The target is a DUF3168 domain-containing protein from Burkholderiales, a family whose name marks a domain of unknown function. The binder is a nanobody, a single antibody domain that reaches its target mainly through three loops, CDR1, CDR2 and CDR3.

Target sequence: MSVKVIRALLVANRAATDVVPADRIVAGVVPAESALPALSITHISTVPVGALDAAAEFSLVRSRVQVTIIAKDYPGVKSLADIVRRACNFERGLIAGVDVASVMRDTVGPDYQDQAGIHFGSVDFMVTYHEQN

Starting nanobody sequence: QVQLQESGGGLVQPGGSLRLSCAASGSVIGFFARGWYRQAPGKQREQVATIRGKGSTDYADSVKGRFTISRDNAKNTVYLQMNSLKPEDTAVYYCNAIYWDEQGRLQVSWGQGTQVTVSS

The two are predicted to dock like this:
């Protein structure tokens, strides 16, 4: 559920889609033949938040979601990291059908070196949301 | 994690040829890219050649026309054919892989390197 929240925020953001078309903002792995730049959105973990509410129809959970940025050069990775952060950070409300309490940037992954003429980095978000029991 | 093993380095005279191999092992969803880099003493590591997708390749200007990257997907191996070798090609050659691990995260692995020495 958290992956579609992040994807919806990115696809709705003009600054992001001006650089990365929606068909290159992918839940899961980006195909090796994909044109660049591209974004991959991956679920890392989900934990419950606080004490369990056995009487509630919904539980509050928090997911760690990683956005991987793949670009042709280092400035492209840095520019997209900033765009991704601004598109998602501090967002809340009904997003992609999910009742989102918060989206908070957690960790900016290390910039990976120029690897095989391909540059990549990552931005992690903590997505706190309600899921139906 | 993907483990990479280079082989095929050695001593060769100027104008000679060598073929480097890089075998990959380990569990992956798939490779995004495979490549060769080199590092001469006192210099920064530099890209030599990259292959990805349906065989799209990219080469450093200094090796274009002399070096060819290729791969054998059945053996999970990439190759670097080095022709018309020059003393300035002397370096430790490293292969790398950019790949999606089983959790869908993009990772990089490097081999340990193989020495190529071009001298008379």
């Amino acid at each position: 559920m958290s992956v579609k929240v992040i994807r919806a925020l990115l696809v709705a953001n003009r600054a992001a889609t001006d650089v990365v078309p929606a068909d290159r903002i992918v839940a899961g792995v980006v195909p090796a033949e994909s044109a660049l730049p591209a974004l991959s959105i991956t679920h890392i973990s989900t934990v419950p938040v606080g004490a369990l509410d056995a009487a509630a129809e919904f539980s509050l959970v928090r997911s760690r979601v990683q956005v991987t940025i793949i670009a042709k050069d280092y400035p492209g990775v840095k520019s997209l990291a900033d765009i991704v952060r601004r598109a998602c950070n501090f967002e809340r409300g009904l997003i992609a059908g999910v009742d989102v309490a918060s989206v908070m940037r957690d960790t900016v992954g290390p910039d990976y070196q120029d690897q095989a003429g391909i540059h990549f980095g990552s931005v992690d978000f903590m997505v706190t949301y309600h899921e139906q029991n | 994690q993907v483990q990479l093993q280079e082989s095929g380095g050695g001593l060769v005279q100027p104008g000679g040829s060598l073929r480097l191999s890089c075998a990959a092992s380990g569990s992956v969803i798939g490779f995004f890219a495979r490549g060769w880099y080199r590092q001469a003493p006192g210099k920064q590591r530099e890209q030599v050649a990259t292959i990805r997708g349906k065989g799209s390749t990219d080469y450093a200007d200094s090796v274009k026309g002399r070096f060819t990257i290729s791969r054998d997907n059945a053996k999970n191996t990439v190759y670097l054919q080095m022709n018309s070798l020059k003393p300035e090609d002397t370096a430790v050659y490293y292969c790398n892989a950019i790949y999606w691990d089983e959790q869908g995260r993009l990772q990089v692995s490097w081999g340990q390197g193989t020495q190529v020495t071009v001298s008379s």

Residues are numbered sequentially along each chain, not by an antibody scheme. Every structure and every outcome here comes from computation; nothing has been tested at the bench.

In the starting model, the nanobody sits on a patch made of target strands (Ser40 to Ile44, Gln66 to Ile70, Ile118 and Phe120) and the loops beside them (Val29 to Leu36, Tyr112 to Gly117). CDR3 covers most of it: binder Ile98, Trp100, Leu106 and Val108 lie on largely hydrophobic target residues. From CDR1, binder Phe32 fits among target Pro31, Ala32, Ile70 and Ile118. From CDR2, the side chain of binder Arg52 hydrogen-bonds to the backbone of target Ala32 and Ser34. Each trial changes two residues of the current best design, the parent sequence, so an outcome belongs to the pair unless another trial separates them.

## Trial 1: Arg52Ser + Ile98Asn

Arg52Ser in CDR2 and Ile98Asn in CDR3 together give a large predicted loss, and the parent sequence stays as it is. In the parent, Arg52 bonds to the backbone of target Ala32 and Ser34 and lies against Leu36, while Ile98 covers target Gln115, Ile118 and Phe120. With the pair in place, the model finds no dependable position for either new residue. A likely reason is that serine is too short to replace arginine's reach, and asparagine puts a polar group where a greasy one sat.

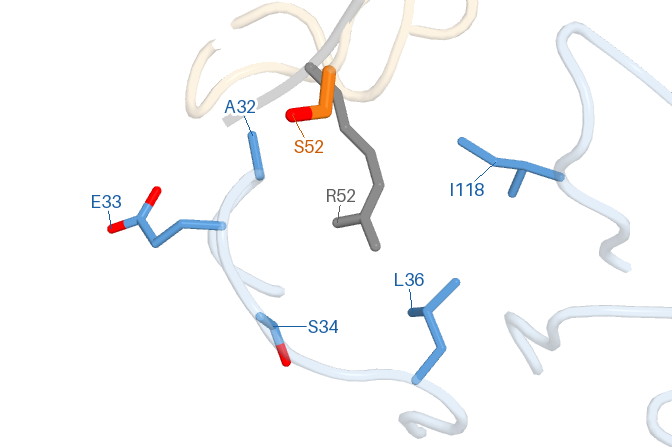
Arg52Ser laid onto the earlier design's pose, with the old side chain in gray, the new one in orange and target residues Ala32, Glu33, Ser34, Leu36 and Ile118 in blue. In every panel, a dashed line is a polar contact in that particular model; the text goes by what most predictions agree on, which may be fewer bonds.

## Trial 2: Arg52Leu + Arg105Thr

The second trial joins Arg52Leu in CDR2 to Arg105Thr in CDR3. Predicted affinity is far lower, so the parent sequence is kept. Arg105 begins with its side chain against target Ile44, at the edge of the patch, and Arg52 holds the same loop backbone as before. Neither replacement is placed reliably. Leucine can still touch a hydrophobic neighbor such as target Leu36, but its side chain cannot hydrogen-bond, which probably matters here.

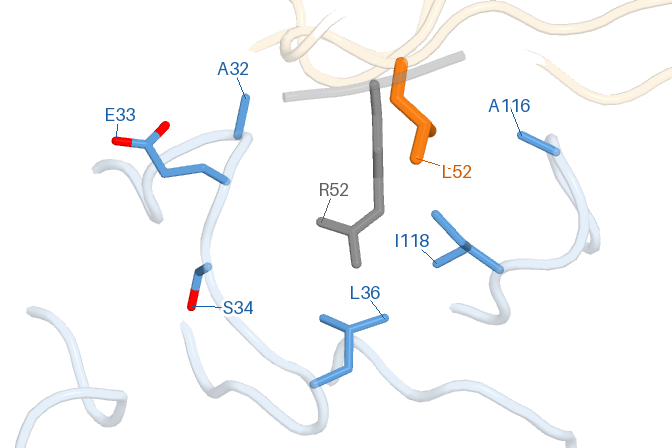
Arg52Leu beside target residues Ala32, Glu33, Ser34, Leu36, Ala116 and Ile118.

## Trial 3: Phe32Val + Gly104Val

Phe32Val in CDR1, combined with Gly104Val in CDR3, is predicted to be very harmful; the parent sequence does not change. Phe32 fills a hydrophobic site formed by target Pro31, Ala32, Ile70 and Ile118. Gly104 contributes through its own backbone, which hydrogen-bonds to target Thr42. Both contacts lose their definition in the new model. Valine is hydrophobic but smaller than phenylalanine and has no ring, so it plausibly fills the site poorly. The share due to position 104 is unknown.

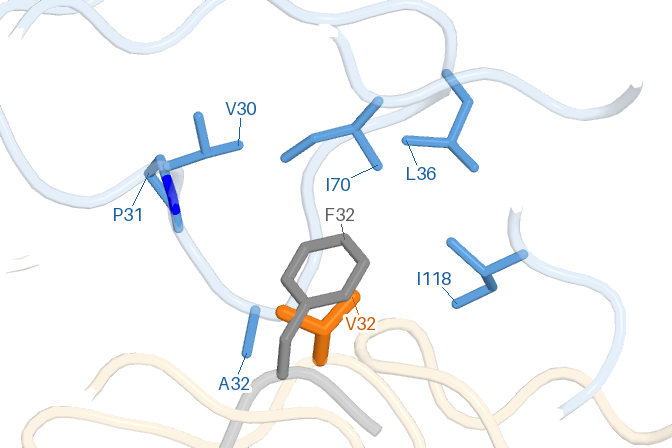
Phe32Val beside target residues Val30, Pro31, Ala32, Leu36, Ile70 and Ile118.

## Trial 4: Gly30Ser + Val108Pro

Gly30Ser in CDR1 and Val108Pro near the end of CDR3 bring a plain predicted gain, and both are carried forward in a new parent sequence. Gly30 has no steady contact with the target; Ser30 makes only a light one with target Val29. Val108 rests on target Gln115 and Phe120, and Pro108 keeps Phe120 but not Gln115. These contacts do not account for the gain. One possibility is that proline, a rigid residue, steadies the end of the loop.

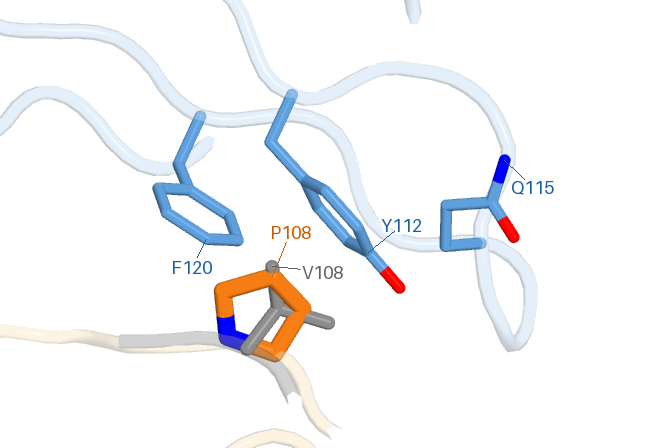
Val108Pro beside target residues Tyr112, Gln115 and Phe120.

## Trial 5: Ile29Val + Phe32Ile

Two CDR1 residues change here, Ile29Val and Phe32Ile, with a large predicted loss; the parent sequence from trial 4 stands. Ile29 lies on target Val29, and Phe32 is in its hydrophobic site. Afterward, neither has a trustworthy placement. Ile29Val is a mild change, while Phe32Ile removes an aromatic ring, as Phe32Val did. The ring is therefore the likelier concern, though the pair does not prove it.

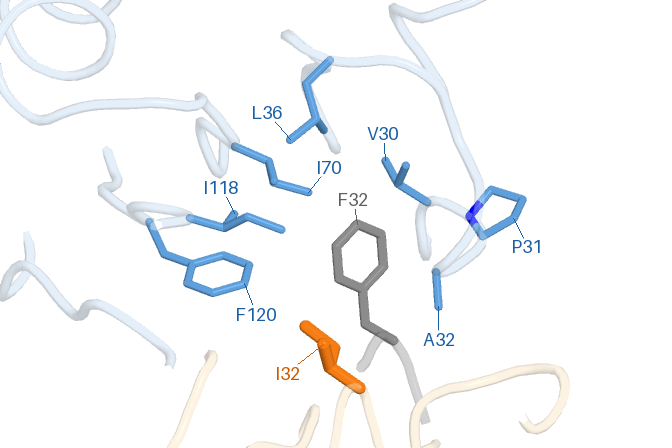
Phe32Ile beside target residues Val30, Pro31, Ala32, Leu36, Ile70, Ile118 and Phe120.

## Trial 6: Ile29Phe + Lys54Asp

Ile29Phe in CDR1 plus Lys54Asp in CDR2 is predicted to be strongly harmful, and the parent sequence remains. Ile29 contacts target Val29, and Lys54 lightly touches target Glu33. The model settles on no clear arrangement for the replacements. Lys54Asp swaps a positive charge for a negative one near a negative target residue, so repulsion may contribute. Phenylalanine's extra bulk at position 29 could also matter, and the trial cannot divide the blame.

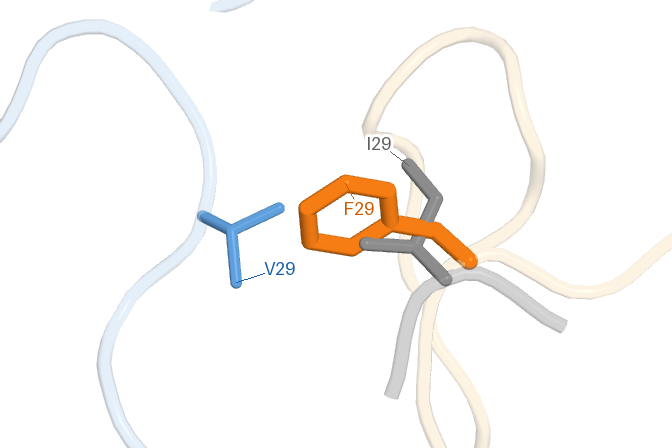
Ile29Phe beside target residue Val29.

## Trial 7: Phe31Gln + Leu106Arg

With Phe31Gln in CDR1 and Leu106Arg in CDR3, predicted affinity drops sharply and the parent sequence is retained. Phe31 only brushes target Ala32. Leu106 is more deeply engaged, lying on target Thr68, Ile70 and Phe120. Neither new side chain has a well-defined place. Arginine brings a positive charge to a mostly hydrophobic surface, which is a probable source of trouble.

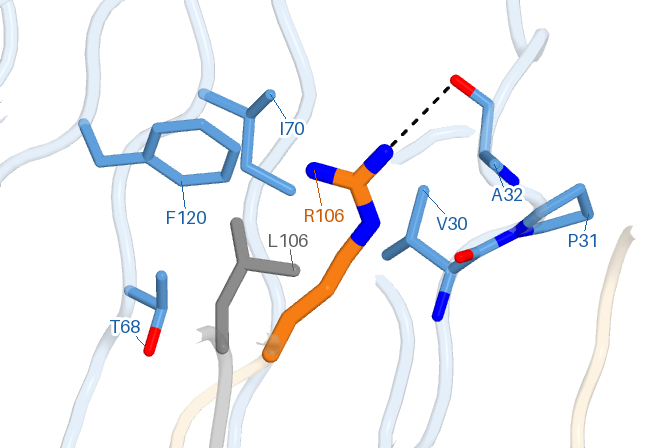
Leu106Arg beside target residues Val30, Pro31, Ala32, Thr68, Ile70 and Phe120.

## Trial 8: Phe31Arg + Gly53Tyr

Phe31Arg in CDR1 and Gly53Tyr in CDR2 produce another large predicted loss, leaving the parent sequence untouched. The original residues make only light contacts, Phe31 with target Ala32 and Gly53 with target Ala32 and Glu33. Lost contacts alone therefore explain little. Both replacements are large, and crowding near this target loop is a reasonable suspicion, but the model gives no reliable pose in which to check it.

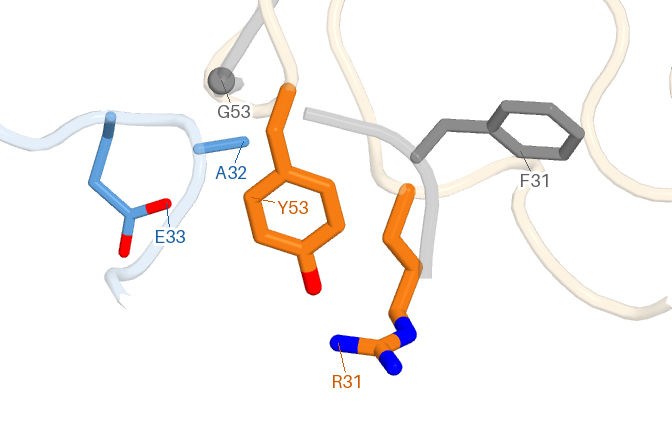
Phe31Arg and Gly53Tyr laid onto the earlier design's pose, beside target residues Ala32 and Glu33.

## Trial 9: Arg52Leu + Arg105Phe

Arg52Leu returns, now with Arg105Phe in CDR3, and predicted affinity is again far lower; the parent sequence holds. Arg52 still hydrogen-bonds to the backbone of target Ala32 and Ser34, and Arg105 still lies on target Ile44. Both positions become uncertain after the change. Losing arginine's hydrogen bonds remains a sensible explanation, but both trials of Arg52Leu so far also alter Arg105, so the two effects stay tangled.

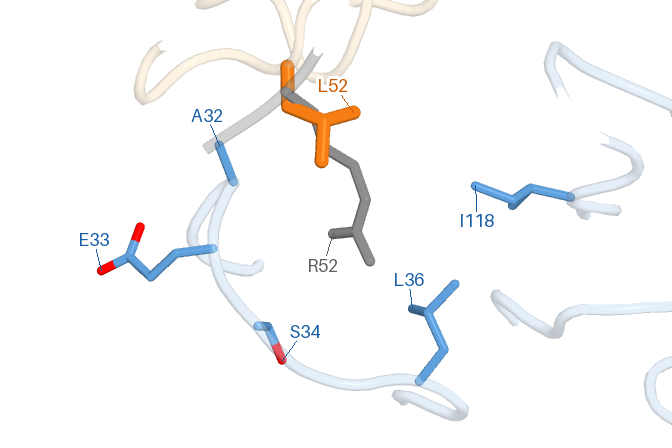
Arg52Leu beside target residues Ala32, Glu33, Ser34, Leu36 and Ile118.

## Trial 10: Arg52Leu + Leu106Ile

This time Arg52Leu is paired with Leu106Ile in CDR3. The result is a large predicted loss, and the parent sequence continues. Arg105 is intact here, so changing it is not needed for a failure involving Arg52Leu. Leu106 covers target Thr68, Ile70 and Phe120; isoleucine is equally greasy but branches differently, and may fit less well. The model is unsure of both new residues.

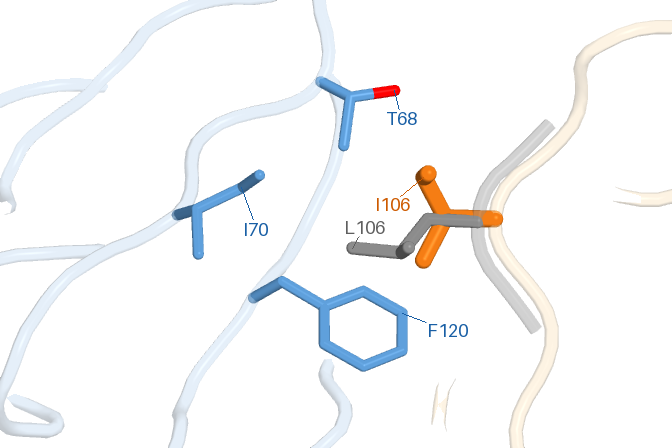
Leu106Ile laid onto the earlier design's pose, beside target residues Thr68, Ile70 and Phe120.

## Trial 11: Ile98Val + Gly104His

Ile98Val and Gly104His, both in CDR3, give a plain predicted gain and become part of the parent sequence. Val98 keeps target Gln115 and Phe120 but gives up Ile118, which binder Ala33 now covers. His104 preserves the backbone hydrogen bond to target Thr42 and adds side-chain contact with target Gly28 and Val29. Binder Asn96 also gains a hydrogen bond to the backbone of target Ala116. The added contact from His104 is a likely contributor, though the pair shares the credit.

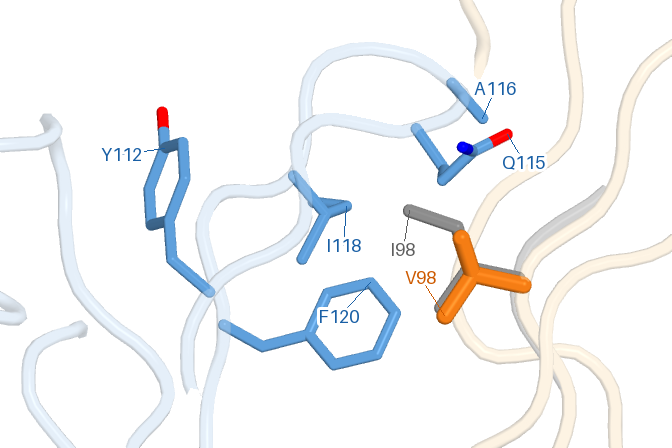
Ile98Val beside target residues Tyr112, Gln115, Ala116, Ile118 and Phe120.

## Trial 12: Ile29Leu + Phe32Asn

Ile29Leu and Phe32Asn, both in CDR1, are together predicted to be very harmful, so the parent sequence from trial 11 is kept. Ile29 now touches target Val29 only lightly, whereas Phe32 contacts target Val30, Pro31, Ala32, Ile70 and Ile118. The new model fixes neither residue with confidence. Asparagine is polar and lacks a ring, a poor match for this hydrophobic site.

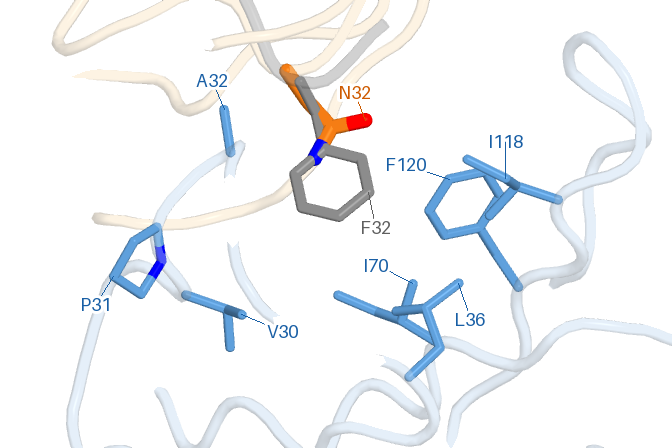
Phe32Asn beside target residues Val30, Pro31, Ala32, Leu36, Ile70, Ile118 and Phe120.

## Trial 13: Ile29Leu + Arg34Met

Ile29Leu appears again, now with Arg34Met in CDR1, and the pair yields a plain predicted gain; both enter the parent sequence. Direct contacts hardly move: residue 29 still grazes target Val29, and residue 34 still grazes target Ala116. The visible change is at binder Tyr37, which gains hydrogen bonds to the side chain and backbone of target Asp114, while His104 loses Gly28. How the substitutions bring this about is unclear. Since Ile29Leu is tolerated here, Phe32Asn is the likelier culprit in trial 12.

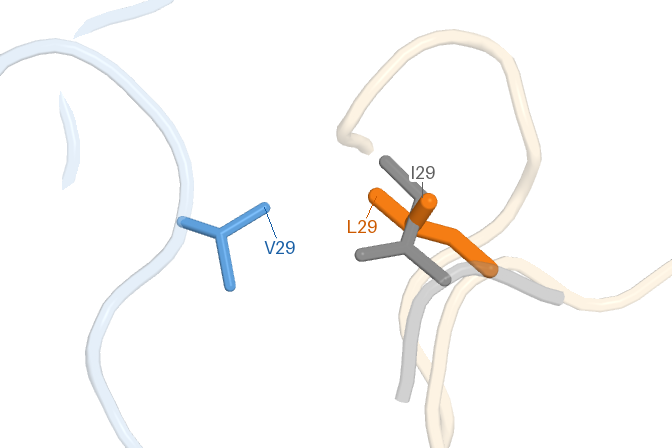
Ile29Leu beside target residue Val29.

## Trial 14: Arg52Lys + Val98Leu

Arg52Lys in CDR2 and Val98Leu in CDR3 result in a large predicted loss, and the parent sequence stays. Arg52 holds the backbone of target Ala32 and Ser34 and lies on Leu36; Val98 covers target Gln115 and Phe120. Both contacts become undefined. Lysine keeps the positive charge but has fewer hydrogen-bonding groups than arginine, which suggests that charge alone is not enough. Val98Leu may also contribute.

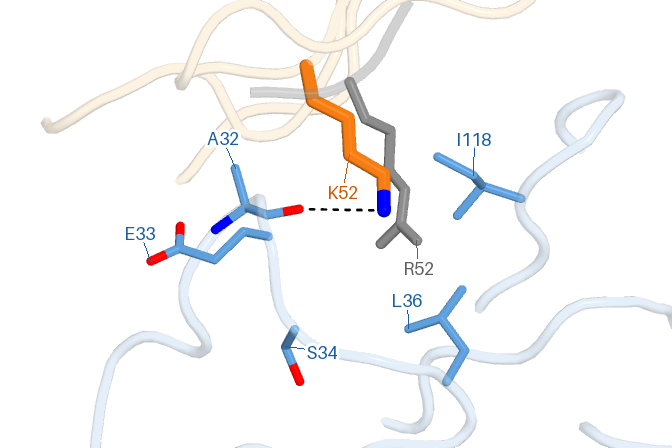
Arg52Lys beside target residues Ala32, Glu33, Ser34, Leu36 and Ile118.

## Trial 15: Ala33Pro + Leu106Met

Ala33Pro in CDR1 with Leu106Met in CDR3 is predicted to be severely harmful, and the parent sequence is not replaced. Ala33 lightly touches target Ala116 and Ile118, while Leu106 lies on Thr68, Ile70 and Phe120. The model cannot place either substitute firmly. Proline restricts the backbone and may disturb CDR1; methionine is hydrophobic but more flexible than leucine. Either could be responsible.

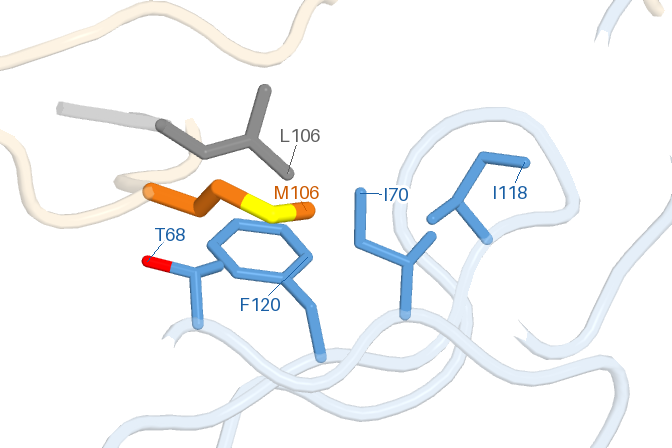
Leu106Met laid onto the earlier design's pose, beside target residues Thr68, Ile70, Ile118 and Phe120.

## The final design

The best design is the parent sequence set in trial 13. It carries Ile29Leu, Gly30Ser, Arg34Met, Ile98Val, Gly104His and Val108Pro, and its predicted gain over the starting nanobody is large.

Final nanobody sequence: QVQLQESGGGLVQPGGSLRLSCAASGSVLSFFAMGWYRQAPGKQREQVATIRGKGSTDYADSVKGRFTISRDNAKNTVYLQMNSLKPEDTAVYYCNAVYWDEQHRLQPSWGQGTQVTVSS

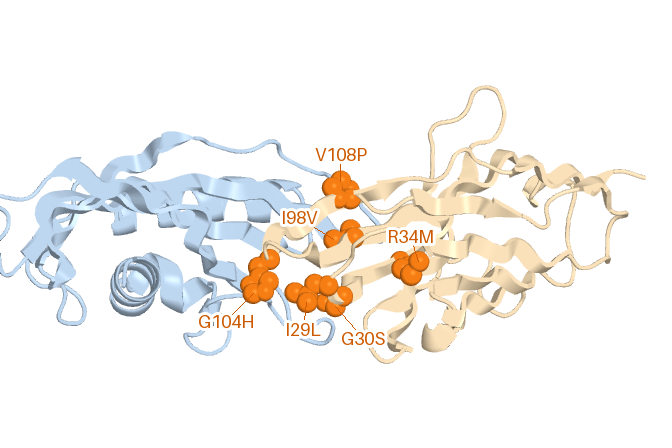
The whole final complex, with the target in pale blue, the binder in pale orange and the side chains that differ from the start as orange spheres.

## What this target wants from a binder

The predictions favor an aromatic, hydrophobic residue at binder position 32, to fill the site around target Pro31, Ala32, Ile70 and Ile118. Valine, isoleucine and asparagine all appear in failed pairs. They also favor arginine at position 52, where the side chain hydrogen-bonds to the backbone of target Ala32 and Ser34; serine, leucine and lysine each accompany a large predicted loss. Leucine is the safe choice at position 106, against target Thr68, Ile70 and Phe120, since arginine, isoleucine and methionine all coincide with failure. Every one of these losses comes from a pair, so the case rests on repetition, not isolation.

Other positions leave more room. A compact hydrophobic residue suits position 98: valine is accepted, while asparagine and leucine occur in failed pairs. Position 104 accepts histidine, which keeps the backbone bond to target Thr42, and proline works at position 108 over target Phe120. Leucine is tolerated at position 29. Binder Trp100, never varied, lies on target Val29, Val30, Ser40 and Ile70 and is best left alone, as is Tyr37, which bonds around target Asp114 to Gly117.

The predictions advise against placing charged or polar groups on the hydrophobic strands, and against a negative charge near target Glu33. Bulky replacements at positions 31 and 53 also call for caution, though the evidence there is thin.